The target is a Nudix hydrolase domain-containing protein: MRRWYLRLLMRLAHGYYALARGMTIGVRAACFDDEGRVFLVRHSYLPGWHLPGGGLDRDEASIDGLLRELREEGNLEATAPPVLIQVYYNRRTSRRDHVVFYRCDGVRQTAPKTPDLEIAASGFFALDALPEDTTPATRRRLAELAGSAAFDIHW

The starting design was a 64-residue minibinder: HESKDLQKLRPMAALAKRFFDAGNNEKGREILEEMKAAAKEHVKDPEEADIVYDLLSQLKGQIR

In silico complex, binder last:
């Protein structure tokens, strides 16, 4: 009976920790076709070409969230298991944000990805012929995979 | 030097997150759409585009 306020305080403390110490996780992938070209997307509301991915949902493992984003953004199915490359601290976006980065050496596009309200364009690009406005973060990750830059810990 | 446009987008993202955390997905989505519209109109720098992309992606992941 006299412990009801302790249970309330414990619940308030857990709520405080969720608000004060909560983190966000993004997932991103470099997906390569049989010719070694990488899949990039261009959103309708931002300049530049990005690696596909997105925020991880609650109750979702990072690889499942990645596979979901690949289906949504590119109609892509992995034909080989994605390989975890690195977890990056995404400080520029938020002190609480981290990005889990995968490499997929085999994807099949189940249908052509046509423009929609979110995705203005998408496609596979040779690493030596990336779109001019490929974003700096995308270029950094692709340089790391190509071995022309050391892997960073920051996104 | 972070642009004034990105400086405005960050508090919008924080507000949207508070609505999503409170279960008010309608208001959270309204702010999310306002952020997309502002980004389309004002975000030109590719470095800042990367940041705004992640801000929006964080919010989408929180509500699924």
């Amino acid at each position: 009976m006299r412990r009801w306020y302790l249970r309330l305080l414990m619940r308030l403390a857990h709520g405080y920790y969720a608000l004060a110490r909560g983190m966000t996780i993004g997932v991103r992938a470099a997906c390569f076709d049989d010719e070694g070209r990488v899949f990039l997307v261009r959103h309708s509301y931002l300049p530049g070409w990005h690696l596909p991915g997105g925020g991880l949902d609650r109750d979702e493992a990072s690889i499942d969230g990645l596979l979901r984003e690949l289906r949504e953004e590119g109609n892509l199915e992995a034909t080989a298991p994605p390989v975890l490359i690195q977890v990056y601290y995404n400080r520029r976006t938020s002190r609480r944000d981290h990005v889990v980065f995968y490499r997929c050496d085999g994807v099949r596009q189940t249908a052509p990805k046509t423009p929609d309200l979110e995705i203005a364009a998408s496609g596979f690009f040779a690493l030596d012929a990336l779109p001019e406005d490929t974003t700096p973060a995308t270029r950094r990750r692709l340089a790391e995979l190509a071995g022309s830059a050391a892997f960073d810990i920051h996104w | 030097h972070e642009s004034k446009d990105l400086q405005k987008l960050r508090p919008m993202a924080a507000l949207a997150k508070r609505f999503f955390d409170a279960g008010n997905n309608e208001k959270g989505r309204e702010i999310l759409e306002e952020m997309k519209a502002a980004a389309k109109e004002h975000v030109k720098d590719p470095e800042e585009a990367d940041i705004v992309y992640d801000l929006l992606s964080q919010l989408k992941g929180q509500i699924r």

The binder's third helix lay across a site containing target Arg28, His43, His50 and Asp97. Around it were target loops carrying Tyr45, Leu46 and Pro47, Arg92 and Thr93, and Asp133 to Thr135. All structures and binding effects described here were computed, not measured. Each round made substitutions in the best binder so far, called the parent.

## Round 1: positions 50, 56, 61, 64

With p.Asp50Trp, p.Leu56Phe, p.Gly61Asp and p.Arg64Lys, predicted binding was far weaker. Binder Asp50 had hydrogen-bonded to target Thr135 and the Ala137 backbone, a role that a bulky indole probably could not fill. The variant could not be placed reliably, however, so its contacts were unknown.

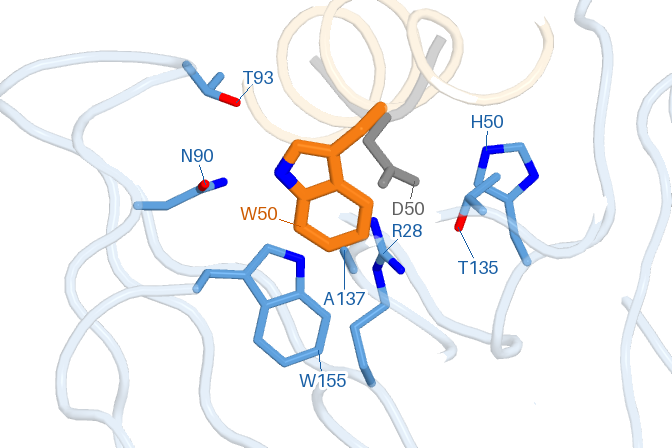
p.Asp50Trp overlaid on the parent's pose near target Thr135, Ala137 and Trp155, with the old side chain gray, the new orange and target residues blue. Throughout, dashed lines are the polar contacts of just the one model drawn; a bond that most other predictions lack is treated as absent in the text.

## Round 2: position 51

The substitution p.Ile51Arg was predicted to diminish binding. Binder Ile51 had packed against target Arg92 and Thr93. Arginine still touched both but brought a positive charge beside target Arg92, suggesting repulsion. Binder Asp54 also lost its hydrogen bond to target Thr93.

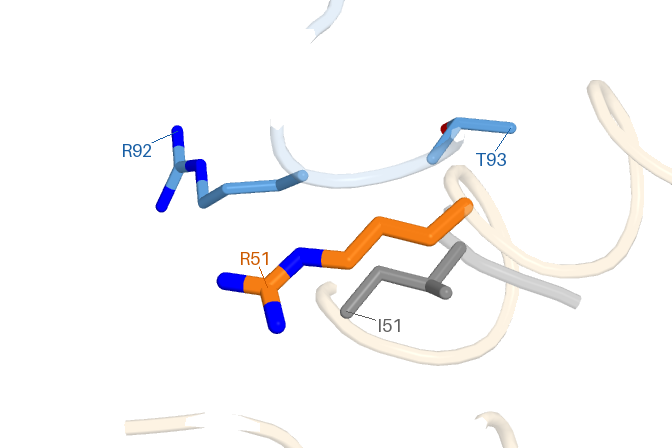
p.Ile51Arg beside target Arg92 and Thr93.

## Round 3: positions 40, 43, 49, 50

After p.Lys40Gly, p.Val43Leu, p.Ala49Glu and p.Asp50Asn, computed binding went down sharply, and no trustworthy complex emerged. Binder Lys40, Val43 and Ala49 had rested on target Tyr45, Leu46 and Pro47, respectively. Glycine may have loosened the second helix, while glutamate may have suited the nonpolar proline poorly.

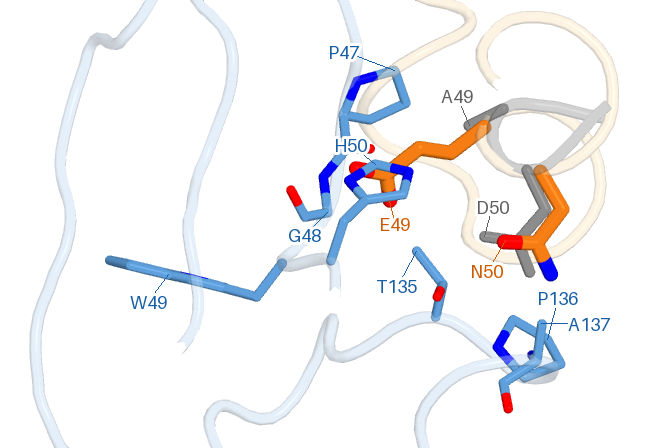
p.Asp50Asn and p.Ala49Glu overlaid on the parent's pose near target Pro47, His50 and Thr135.

## Round 4: position 46

Alone, p.Pro46Leu was predicted to boost binding. At the start of the binder's third helix, proline had packed only against target Pro136. Leucine kept that contact and also reached target Pro47 and Asp133, plausibly burying more surface by bridging two loops. This variant became the parent.

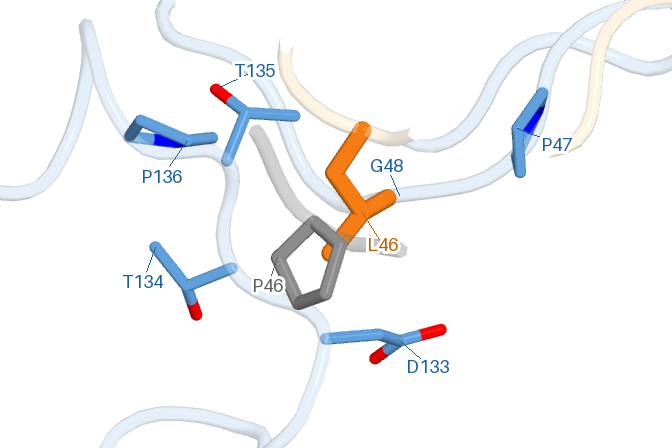
p.Pro46Leu among target Pro47, Asp133 and Pro136.

## Round 5: positions 10, 14, 39, 53

Together, p.Arg10Lys, p.Ala14Gly, p.Ala39Ser and p.Tyr53Leu were predicted to be roughly neutral and were not kept. Binder Leu53 lost tyrosine's hydrogen bond to the target Leu51 backbone but preserved packing with target Arg28, His43, Leu46 and His50. Packing therefore seemed more important here than the hydroxyl.

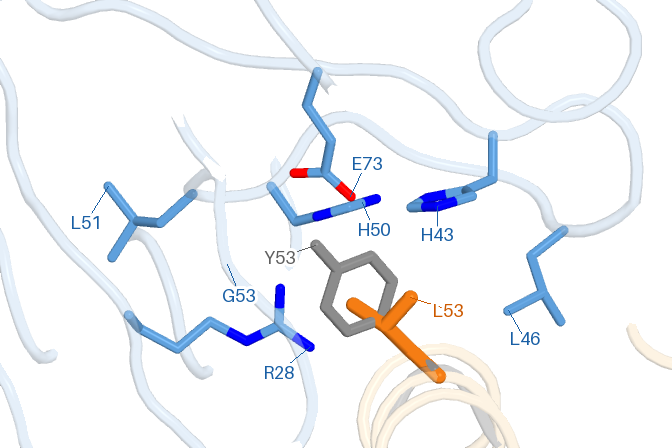
p.Tyr53Leu among target Arg28, His43, Leu46 and His50.

## Round 6: positions 27, 50, 64

The combination of p.Lys27Tyr, p.Asp50Thr and p.Arg64Lys gave weaker predicted binding. Binder Thr50 only grazed target Thr135 and Ala137, where aspartate had made hydrogen bonds, and binder Lys64 lost arginine's packing against target Arg68. New salt bridges elsewhere apparently did not compensate.

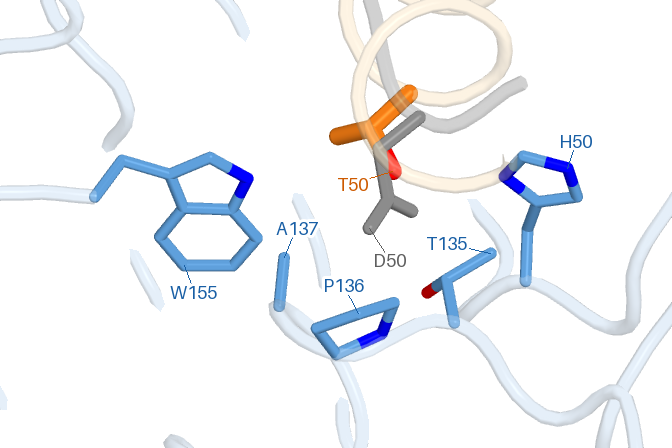
p.Asp50Thr near target His50, Thr135, Ala137 and Trp155.

## Round 7: positions 18, 39, 54, 64

With p.Arg18Lys, p.Ala39Ile, p.Asp54Asn and p.Arg64Tyr, computed binding went down. Binder Asn54 replaced a salt bridge to target Arg28 with a hydrogen bond and no longer bonded to target Asn90 or Thr93. Binder Tyr64 left the interface. These losses may have outweighed the new packing of binder Ile39 against target Tyr45 and Leu46.

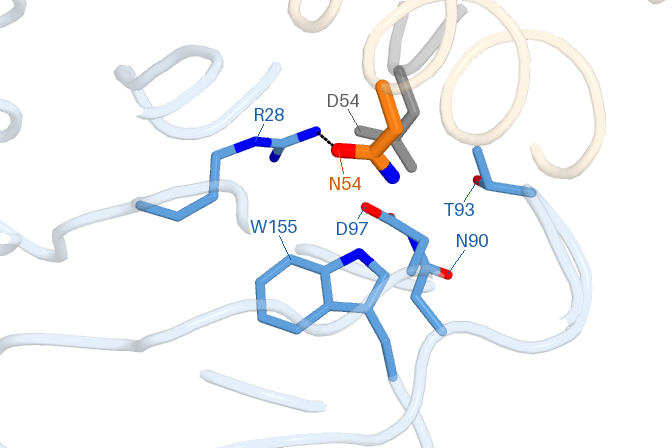
p.Asp54Asn near target Arg28, Asn90, Thr93 and Asp97.

## Round 8: positions 15, 36, 43, 55

The set p.Leu15Ala, p.Lys36Glu, p.Val43Phe and p.Leu55Ile was predicted to be strongly deleterious. Reversing the charge at binder position 36 turned a salt bridge with target Glu118 into a likely repulsion. Binder Phe43, though larger than valine, hardly engaged target Leu46 and Pro47, against which valine had packed.

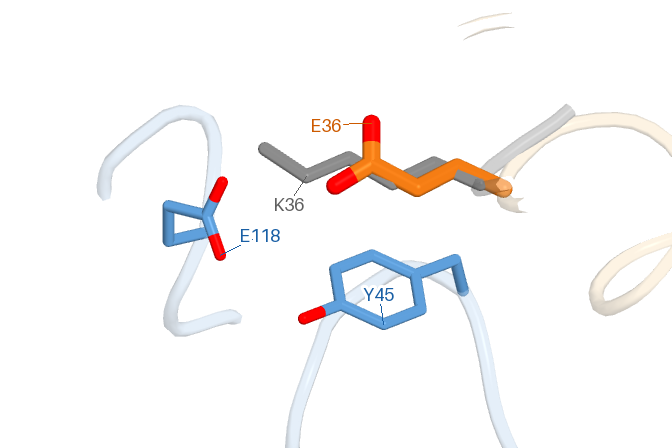
p.Lys36Glu beside target Tyr45 and Glu118.

## Round 9: positions 25, 53, 58

With p.Asn25Lys, p.Tyr53Leu and p.Gln58His, predicted binding was stronger, and all three were carried forward. Binder His58 retained glutamine's contact with target Thr24 and hydrogen bond to Asp97, while adding packing against target Ile25 and Asp97. Binder Leu53 sat against target His43, Leu46 and His50, and binder Asp50 traded its bond to target Thr135 for bonds to Arg28, His50 and Trp155.

Because binder Lys25 made no lasting contact and Leu53 had appeared in a neutral round, histidine was a plausible source of the gain, although no variant isolated it.

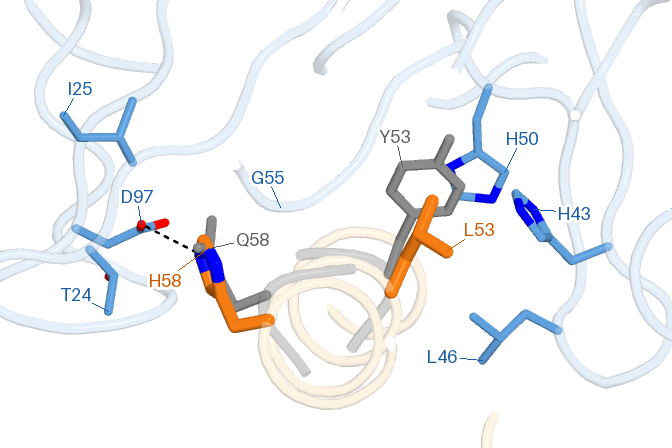
p.Tyr53Leu and p.Gln58His with target Thr24, Ile25, His43, Leu46, His50 and Asp97.

## Round 10: positions 55, 57, 61

Introducing p.Leu55His, p.Ser57His and p.Gly61Ala was predicted to diminish binding greatly. Binder His57 lost serine's hydrogen bond to the target Gly55 backbone, although binder Ala61 now touched that glycine. Binder His55 still met target Thr93, but a polar ring may have been a poor replacement for hydrophobic leucine.

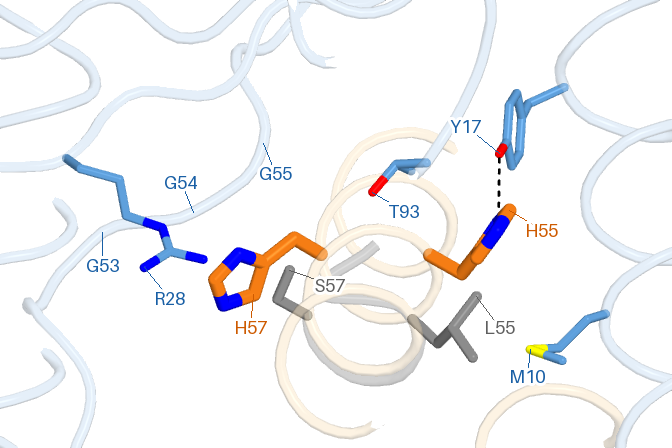
p.Ser57His and p.Leu55His near target Gly54, Gly55 and Thr93.

## Round 11: positions 47, 51, 53, 54

After p.Glu47Lys, p.Ile51Phe, p.Leu53Ile and p.Asp54Glu, predicted binding was weaker. Binder Lys47 forfeited salt bridges to target Arg92 and Arg140. The β-branched binder Ile53 kept target His50 but lost His43 and Leu46. The longer binder Glu54 still paired with target Arg28 but bonded to Trp155 instead of Asn90 and Thr93. Any of these could have contributed.

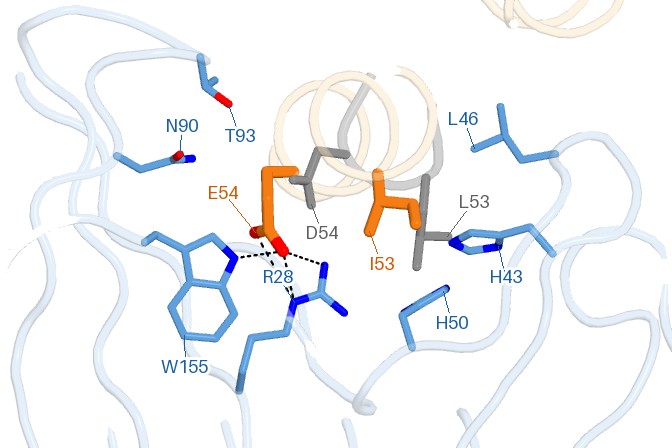
p.Asp54Glu and p.Leu53Ile among target Arg28, His43, His50 and Trp155.

## Round 12: position 47

The single substitution p.Glu47Tyr left computed binding about level, and the parent was retained. Tyrosine kept glutamate's packing against target Pro136 without its salt bridges to target Arg92 and Arg140. Those bridges thus appeared dispensable, though an accompanying shift in the hydrogen bonds of binder Asp50 might have masked a cost.

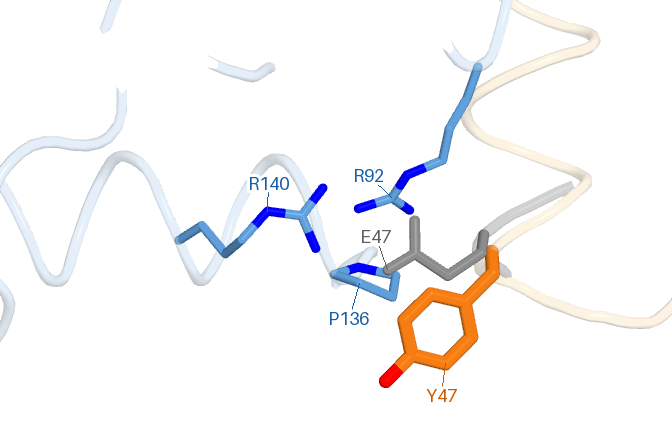
p.Glu47Tyr beside target Arg92, Pro136 and Arg140.

## Round 13: position 9

With p.Leu9Ala, computed binding went down steeply. Neither residue, in the binder's first helix, made a persistent target contact, so the interface did not explain the result. Leucine may instead have supported the binder's own fold.

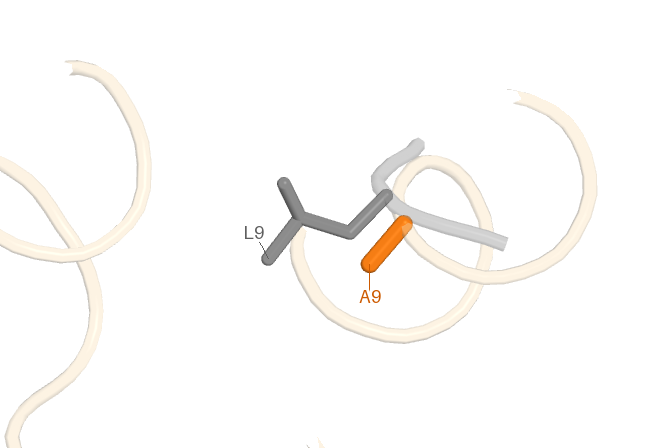
p.Leu9Ala, with no target residue close enough to draw.

## Round 14: position 49

On its own, p.Ala49Leu was predicted to be highly deleterious. Both side chains touched target Leu46 and Pro47, but neighbouring contacts suffered: binder Val43 lost target Leu46, binder Leu46 lost target Pro47, and binder Asp50 lost its salt bridge to target Arg28. The extra bulk probably disturbed a close fit.

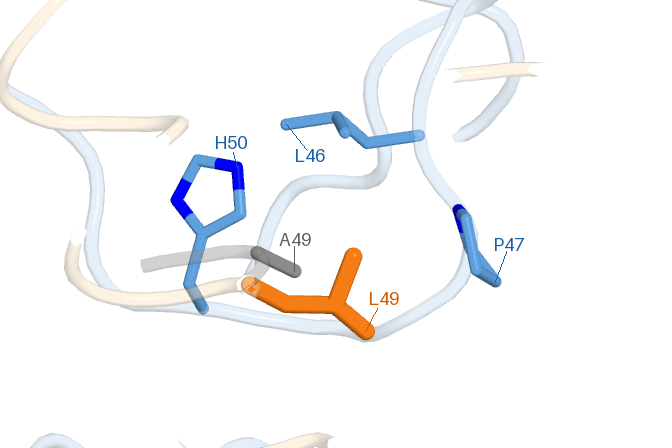
p.Ala49Leu against target Leu46, Pro47 and His50.

## Round 15: positions 10, 46, 51, 55

Combining p.Arg10Glu, p.Leu46Ile, p.Ile51Thr and p.Leu55Ser made predicted binding much weaker. Binder Glu10 lost arginine's hydrogen bonds to the backbone of target Arg92 and Thr93, and binder Ser55 scarcely reached that threonine. Binder Ile46 and Thr51 kept their packing partners, making positions 10 and 55 the likelier causes.

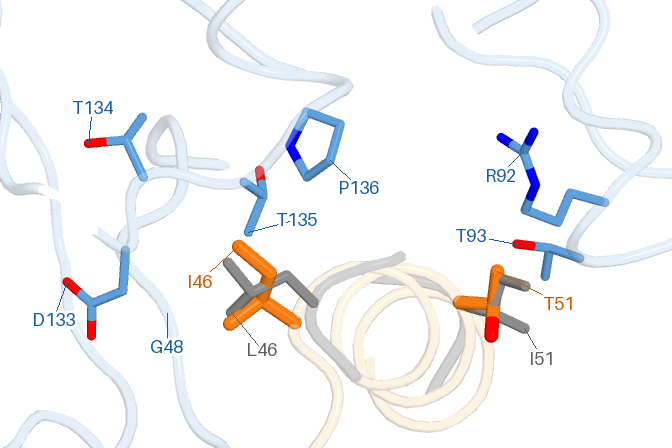
p.Leu46Ile and p.Ile51Thr near target Arg92, Thr93, Asp133 and Pro136.

## Round 16: positions 36, 53, 58

The substitutions p.Lys36Tyr, p.Leu53Gln and p.His58Asn were predicted to diminish binding. Binder Tyr36 lacked lysine's salt bridge to target Glu118, and binder Asn58 lost packing against target Ile25 and Asp97. New hydrogen bonds, from binder Gln53 to target His43 and binder Asn58 to target Thr24, were seemingly not enough.

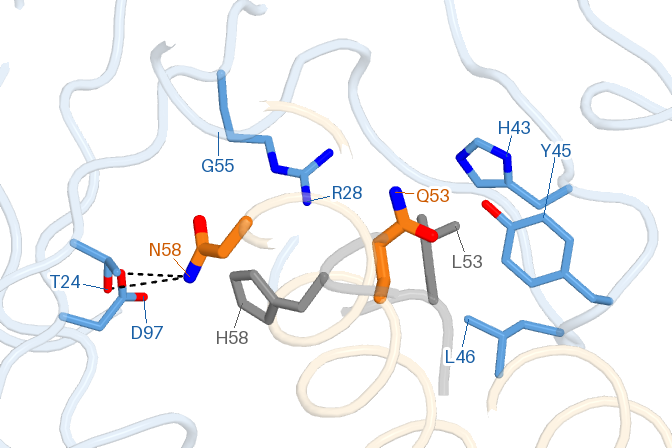
p.His58Asn and p.Leu53Gln with target Thr24, His43, Leu46 and Asp97.

## Round 17: positions 54, 57, 61, 63

With p.Asp54Ser, p.Ser57His, p.Gly61Ala and p.Ile63Thr, computed binding went up, and all four entered the parent. Binder Ser54 hydrogen-bonded to target Arg28 and Asn90, giving up a salt bridge but removing a negative charge near target Asp97. Binder His57 packed against target Arg28, Gly53 and Gly54 and bonded to the Gly53 backbone. Binder Ala61 reached target Gly55, while binder Thr63 stayed off the interface.

Binder His57 and Ala61 had also appeared in round 10. The smaller serine may have made room for histidine this time, or p.Leu55His may have caused the earlier loss.

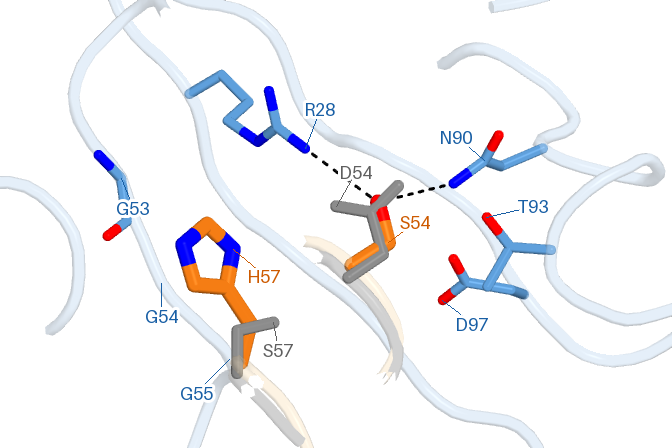
p.Asp54Ser and p.Ser57His among target Arg28, Gly53, Gly54, Asn90 and Asp97.

## Round 18: positions 44, 49, 50

For p.Lys44Tyr, p.Ala49Met and p.Asp50Trp, predicted binding was far weaker, with no dependable binding geometry. Binder Ala49 had fitted against target Pro47, and binder Asp50 had bonded to target Arg28 and Trp155. Crowding was a reasonable inference, consistent with rounds 1 and 14.

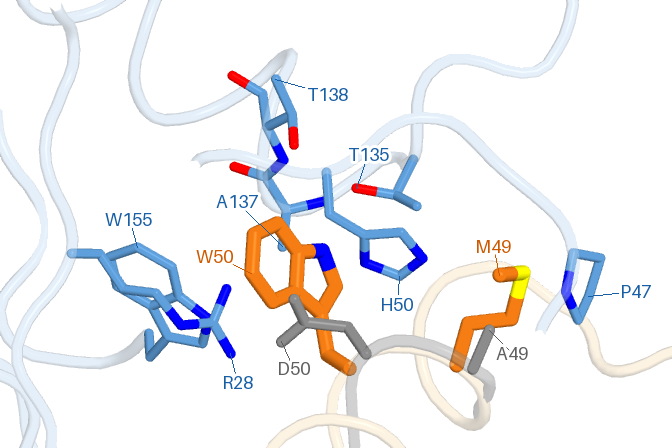
p.Asp50Trp and p.Ala49Met overlaid on the parent's pose near target Arg28, Pro47 and Trp155.

## Round 19: positions 10, 40, 46, 56

Together, p.Arg10Met, p.Lys40Pro, p.Leu46Ser and p.Leu56Ala were predicted to diminish binding severely. Binder Met10 lost the hydrogen bonds to target Arg92 and Thr93. Binder Pro40, a residue that tends to distort helices, lost the backbone bond to target Tyr45. Binder Ser46 touched target Thr135 instead of Pro47 and Asp133. These effects could not be separated.

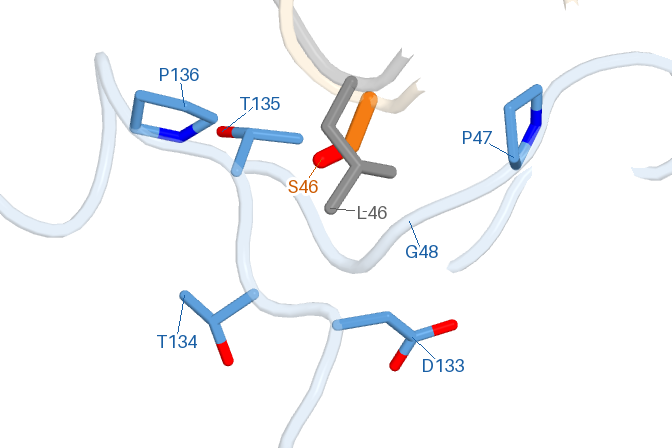
p.Leu46Ser near target Pro47, Asp133 and Thr135.

## The resulting design

The best design overall came from round 17: HESKDLQKLRPMAALAKRFFDAGNKEKGREILEEMKAAAKEHVKDLEEADIVLSLLHHLKAQTR

It carried p.Asn25Lys, p.Pro46Leu, p.Tyr53Leu, p.Asp54Ser, p.Ser57His, p.Gln58His, p.Gly61Ala and p.Ile63Thr. Its predicted binding was far stronger than the starting design's, and its interface was modelled with confidence.

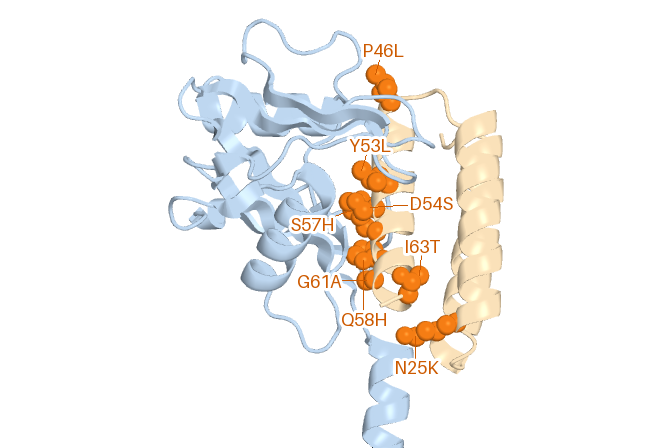
The whole final complex, with the target pale blue, the binder pale orange and side chains that differ from the start as orange spheres.

The predictions favored an interface carried by the binder's third helix, with leucine at 46 bridging target loops and a small alanine at 49, both supported by single substitutions. Less directly, combined substitutions favored binder Asp50 for polar bonds, Leu53 and Leu55 for packing, a small Ser54 alongside His57 and Ala61 near the target's glycines, and His58 against target Asp97. Beyond that helix, they favored keeping binder Arg10 and Lys40 for bonds to the target backbone, Lys36 opposite target Glu118, and Leu9, presumably for the fold.

They disfavored added bulk at binder positions 49 and 50, positive charge at 51 beside target Arg92 and, less certainly, negative charge at 36 or polar residues at 55.